Biochemist: The target is a DUF1795 domain-containing protein from Planctomycetaceae: MSKTYASAGIQFIYPEDWELTEERGRDELTVSVNDGGTAQWSITLLREQPDPRHVLDQAVQAFREEYDELDIDESTLDLADQPALAVDLDFACFELLNSAFLRAFSVPGRTVLVLYQMTDHELEFLEPIFEAINSSLKIESAGD

The starting binder is a nanobody, numbered sequentially along its chain: EVQLVESGGGLVQAGGSLRLSCVASGIDIADSFIAWYRQPPGNERDWVATIYEDRIRYADSVKGRFTVSRDNAKNTLYLQMNSLEPEDTATYYCWDFDYNIWGQGTLVTVSS

This is the structural model for those sequences.
């Protein structure tokens, strides 16, 4: 079963039994959903509208500082009907292979960062769930 | 109780067309987030297309060749595949988000 999050000009579906959290700052909102384990999907809205490339590079740098071996694959794709800059990361943590997926783009009034991650063991059964959350994502302009 | 059943697979020559069906029971396909996936022999499963509300999305590899539609009266989702290529050879599955269930799959073989 699923739930719908609809607030702050964003809307997406997520699994009913996942936990949702919101972290609100003056110029930043992060909404996250997680399965109570290692799988997480989050969206961050930045009202100061930094360059999506800069946002993405800062996030990648944080991963570089945490992990000695980080495989990085850059591309572009569509998310929420917008072209997005995309980075896929692979790394090892406590002998487990992990994947993290970062997507950054601009909409009127905000810069958006989507981040989701899972372990290699979860990839086959969680990938459709994350793709569904991504496909359901709708973002309104900040004036809405 | 919730079940998805694919059919319509078979052998087809390159350039040909084929229509797959996904019949749902226990859910109303009109209100469901449903996707088509495919698994080429010896490879991982790939996303093909998604339908949710009035939005349909396609993988780049199938855009312009594949079309998703539904018949709410028959509670059935269709995948029309045109201009088939050997690279489209795979077992095709439909998947429902709300129950996280898969159909049994239907095999499509595209001969060169």
């Amino acid at each position: 079963m699923s739930k719908t999050y609809a607030s702050a000009g964003i809307q997406f579906i997520y699994p009913e039994d996942w936990e949702l959290t919101e972290e609100r700052g003056r110029d930043e909102l992060t909404v996250s959903v997680n399965d109570g384990g290692t799988a997480q999907w989050s969206i961050t809205l930045l009202r100061e509208q930094p360059d999506p490339r800069h946002v993405l590079d800062q996030a990648v740098q944080a991963f570089r500082e945490e992990y000695d071996e980080l495989d990085i694959d850059e591309s572009t794709l569509d998310l929420a009907d917008q072209p997005a800059l995309a980075v896929d990361l692979d790394f090892a943590c406590f002998e487990l292979l992990n994947s993290a997926f970062l997507r950054a783009f601009s909409v009127p009034g905000r810069t958006v960062l989507v981040l989701y991650q899972m372990t290699d063991h979860e990839l086959e059964f969680l990938e459709p769930i994350f793709e569904a959350i991504n496909s359901s994502l709708k973002i309104e302009s900040a004036g809405d | 109780e919730v079940q998805l059943v694919e059919s319509g697979g078979g052998l087809v020559q390159a350039g040909g067309s084929l229509r797959l069906s996904c019949v749902a029971s226990g859910i109303d396909i009109a209100d469901s987030f449903i996707a088509w996936y495919r698994q080429p022999p010896g490879n991982e499963r790939d996303w093909v297309a998604t339908i949710y509300e009035d939005r349909i999305r396609y993988a780049d590899s199938v855009k312009g060749r594949f079309t998703v539609s539904r018949d709410n009266a028959k509670n059935t989702l269709y995948l029309q595949m045109n201009s088939l290529e050997p690279e489209d050879t795979a077992t095709y599955y439909c998947w429902d988000f709300d129950y996280n269930i898969w159909g049994q799959g239907t095999l499509v073989t595209v001969s060169s």

Where do they meet?

Structural biologist: Every structure and binding effect we discuss is computed, not measured. Binder F97, in CDR3, lies between target strand residues S2, I13, Y14 and P15 and helix residues I129 and A132. Binder W95, Y37 and W102 gather around target P128, while CDR2 reaches target S135, D81 and K138. This design is our first reference.

Biochemist: After F97E+Y99P, does predicted binding go down?

Structural biologist: Yes, sharply. Binder F97 bridged strand and helix, and Y99 rested on target M1; the mutant has no reliable placement. Burying a carboxylate is probably costly, and proline may distort CDR3.

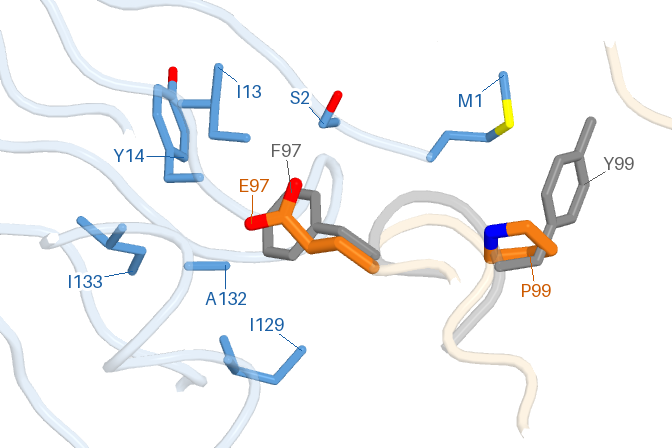
F97E+Y99P overlaid on the reference pose near target M1, I13 and I129, with old side chains gray, new ones orange and target residues blue. These views use one predicted model apiece and draw its polar contacts as dashes; the text goes by what most predictions agree on, which may be fewer bonds.

Biochemist: Does T50G+Y52R enhance binding?

Structural biologist: No, it greatly reduces predicted binding. Binder T50 grazed target S135, and Y52 lay against target I13. No convincing complex emerges. Arginine may suit that nonpolar neighbor poorly, or glycine may loosen CDR2.

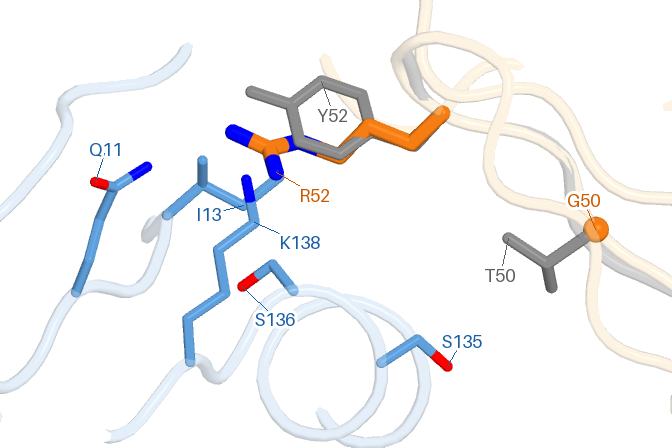
T50G+Y52R overlaid on the reference pose near target I13 and S135.

Biochemist: Is the effect of E53Y+F97Y on affinity positive, negative or null?

Structural biologist: Strongly negative in the prediction, with no dependable pose. Binder E53 loses the charge that paired with target K138, and position 97 adds a hydroxyl in largely nonpolar surroundings. Either could contribute.

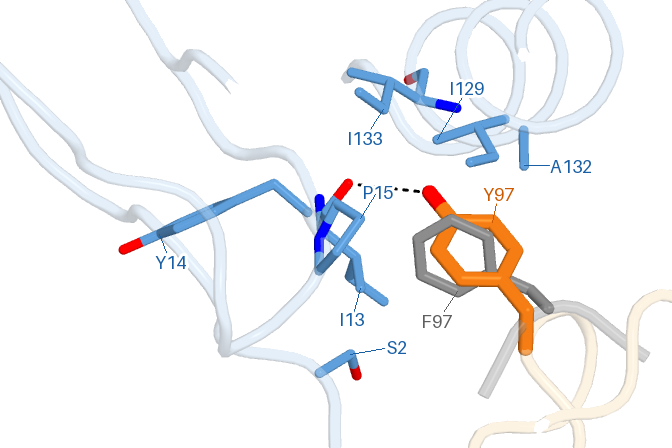
F97Y among target I13, Y14, P15 and I129.

Biochemist: Does F97M+D98V reduce binding?

Structural biologist: Yes, modelled binding falls steeply, and the placement becomes uncertain. Binder D98 hydrogen-bonded to target S2 and, backbone to backbone, to M1. Valine's side chain cannot hydrogen-bond, and flexible methionine may replace the flat F97 ring poorly.

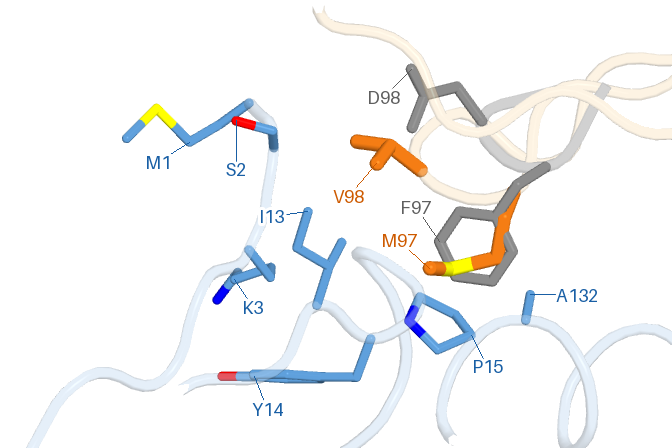
F97M+D98V beside target M1, S2 and I13.

Biochemist: With R55P+R57E, does binding drop?

Structural biologist: Yes, the predicted drop is large. Binder R55 hydrogen-bonded to the target's S135 backbone, and R57 formed a salt bridge with target D81. The mutant cannot be placed reliably, but glutamate plausibly repels D81, and proline cannot donate that hydrogen bond.

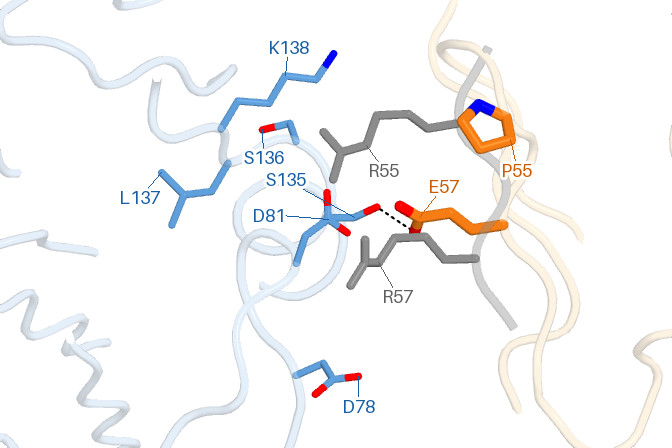
R55P+R57E near target D81, S135 and K138.

Biochemist: Does Y52G+D98S improve binding?

Structural biologist: No, computed binding is far weaker, without a settled pose. Glycine removes the binder ring that covered target I13, while serine shortens the side chain facing target S2. Serine can still hydrogen-bond, so I suspect the missing ring.

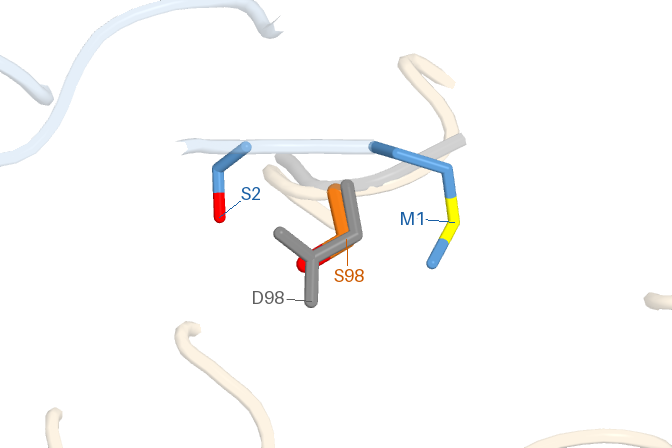
D98S overlaid on the reference pose beside target M1 and S2.

Biochemist: Is F97Y+D98F positive, negative or null for affinity?

Structural biologist: About null, as predicted affinity goes, so the reference stays. Binder Y97 keeps target S2, I13 and A132 but loses Y14, P15 and I129, and F98 gives up the aspartate's hydrogen bonds. New contacts, including binder F33 against target S136, may compensate.

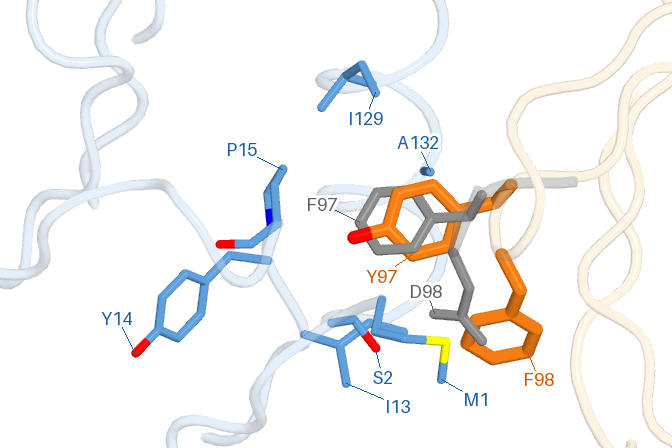
F97Y+D98F near target M1, S2, I13 and A132.

Biochemist: Does F33Y+F97P weaken binding?

Structural biologist: Yes, predicted binding weakens severely, leaving no trustworthy arrangement. Binder F33, in CDR1, sat against target I13, A132 and S135, where an added hydroxyl may fit badly. Proline also removes the F97 ring and constrains CDR3.

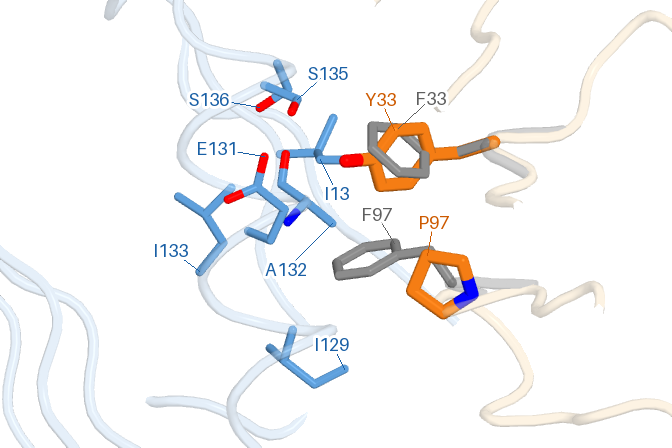
F33Y+F97P overlaid on the reference pose near target I13, I129 and A132.

Biochemist: After Y52M+E53W, does binding go down?

Structural biologist: No, it stays level in the model. Binder M52 extends from target I13 to A132, S135 and S136, while W53 trades the salt bridge for packing against target I13, S136 and K138. Binder F33 loses target A132 and S135, so gains and losses may cancel.

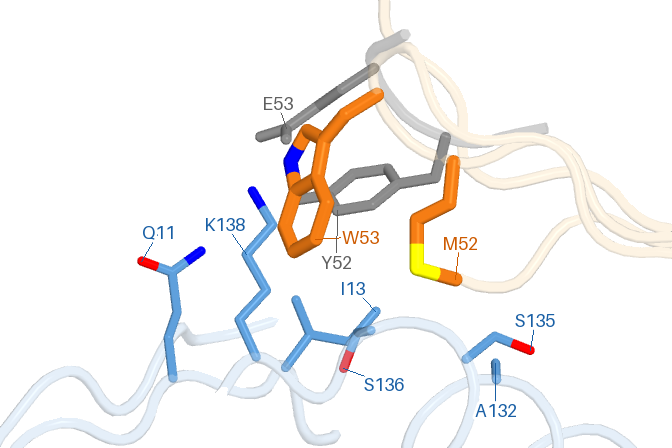
Y52M+E53W beside target I13, S136 and K138.

Biochemist: Does Y52W+Y99E enhance binding?

Structural biologist: No, predicted binding is essentially unaltered. Binder W52 covers target I13 as tyrosine did, E99 only brushes target M1, and binder N100 picks up target I129. A ring at 99 seems dispensable here.

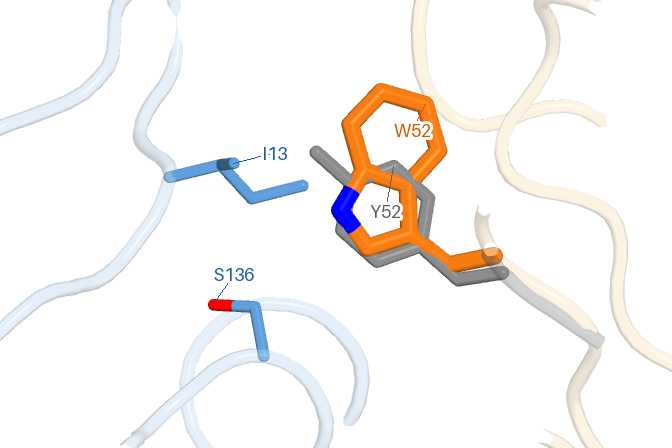
Y52W beside target I13 and S136.

Biochemist: Which way does E53D+Y99F move affinity, if at all?

Structural biologist: Computed affinity hardly moves. The shorter binder D53 loses the salt bridge to target K138, F99 still rests on target M1, and binder N100 again meets target I129. That salt bridge appears nonessential.

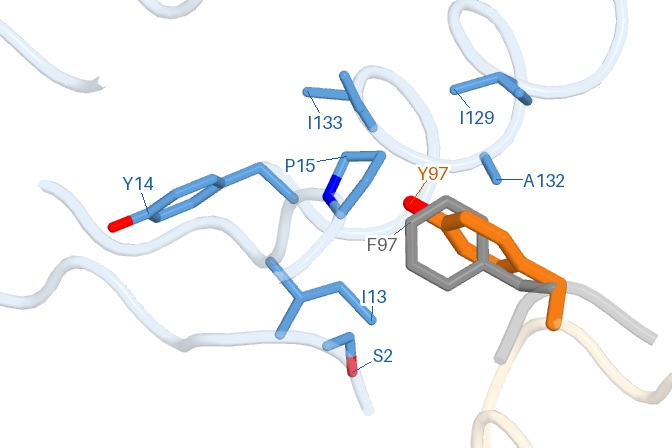
Y99F beside target M1.

Biochemist: Does T50H+R57K reduce binding?

Structural biologist: No, it increases predicted binding, and this mutant becomes the reference. Binder H50 hydrogen-bonds to target S135, which threonine only grazed. K57 merely skims target D81 and S135, losing arginine's salt bridge, while binder F97 gains target I133 and binder N100 gains target I129. The new bond may help, but neither mutation is tested alone.

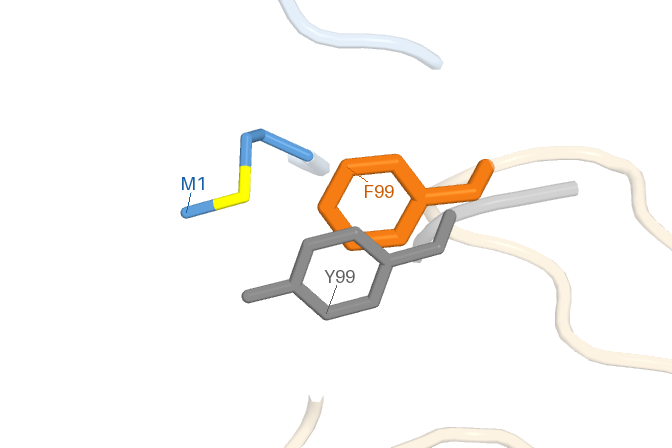
Y99F shown with target M1.



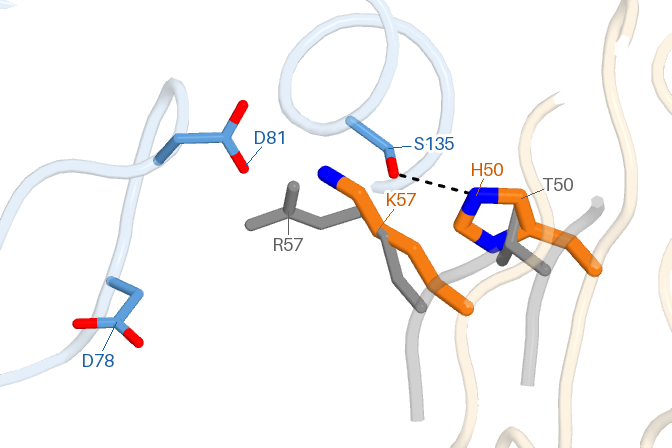
T50H+R57K near target D78, D81 and S135.

Biochemist: After F33L+H50T, does binding fall?

Structural biologist: No, it rises in the prediction, giving a new reference that retains K57. Binder L33 keeps target I13 and A132 but releases S135, against which the restored T50 now packs without histidine's hydrogen bond. Binder R45 gains a salt bridge and backbone hydrogen bond with target E124, and binder W47 regains target E131. Smaller leucine may let the framework settle closer; the histidine bond is apparently unnecessary.

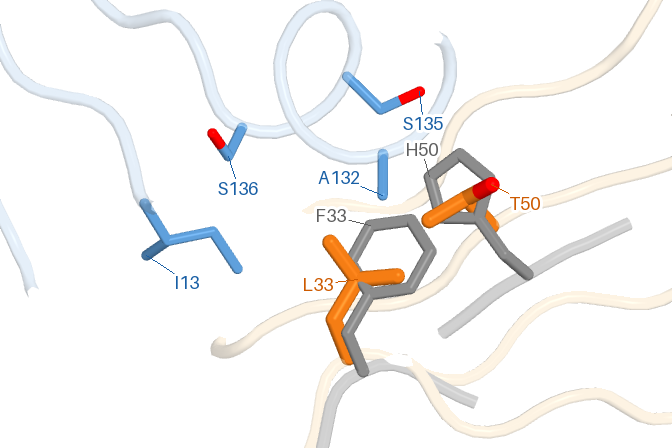
F33L+H50T near target I13, A132 and S135.

Biochemist: Does R55S+D98S strengthen binding?

Structural biologist: No, expected binding is about the same. In this reference, binder R55 hydrogen-bonds to the target backbone at S136 and L137; serine makes no lasting contact. Binder S98 loses the bond to target S2's backbone but keeps other hydrogen bonds to M1 and S2, which may suffice.

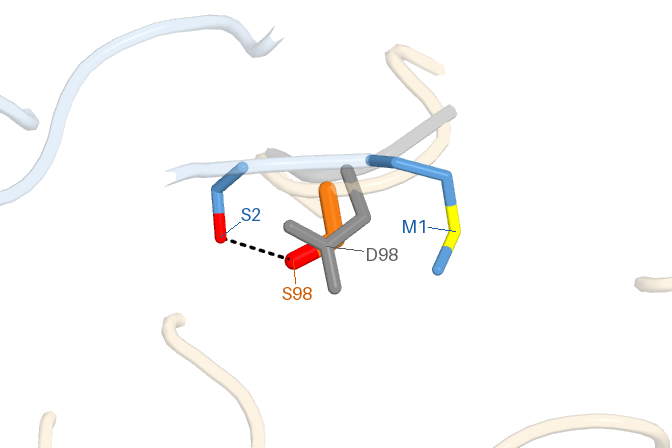
D98S beside target M1 and S2.

Biochemist: Is the effect of R55M+W95Y positive, negative or null?

Structural biologist: Strongly negative for predicted affinity, with no credible docking. Methionine cannot make R55's side-chain hydrogen bonds, and tyrosine offers less surface than W95 spread over target P128, I129 and A132. Since serine was tolerated at binder position 55, I suspect W95Y, though it is not isolated.

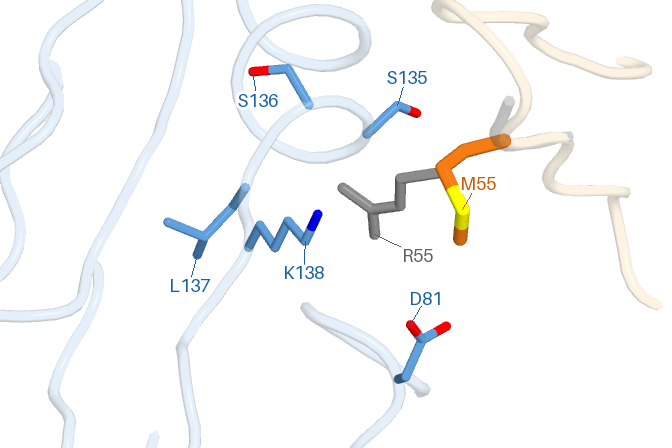
R55M overlaid on the reference pose near target S136 and L137.

Biochemist: Which design is best overall?

Structural biologist: The one carrying F33L+R57K: EVQLVESGGGLVQAGGSLRLSCVASGIDIADSLIAWYRQPPGNERDWVATIYEDRIKYADSVKGRFTVSRDNAKNTLYLQMNSLEPEDTATYYCWDFDYNIWGQGTLVTVSS

It is predicted to bind far better than the start, with moderate confidence in the interface. In this complex, binder K57 does form a salt bridge with target D81, as does binder K63 with target D78.

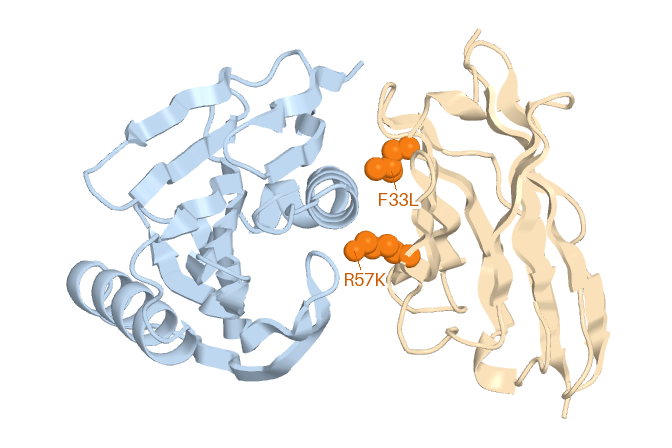
The final complex, with the target pale blue, the binder pale orange and the F33L and R57K side chains as orange spheres.

Biochemist: What does this target want from a binder?

Structural biologist: The predictions favor an aromatic core: binder F97 between target I13 and the I129/A132 helix face, with binder W95 beside target P128. They favor leucine at binder position 33, a sizable hydrophobic side chain at 52, and positive charges at 45 and 57 facing target E124 and D81. Binder positions 53, 55, 98 and 99 tolerate some substitutions.

They disfavor replacing binder F97, where only tyrosine paired with D98F held level, a dependence the contacts do not fully explain. Shrinking W95, making 57 acidic, or putting glycine or proline at these CDR contacts also looks risky. All mutations came in pairs, so these preferences remain inferences.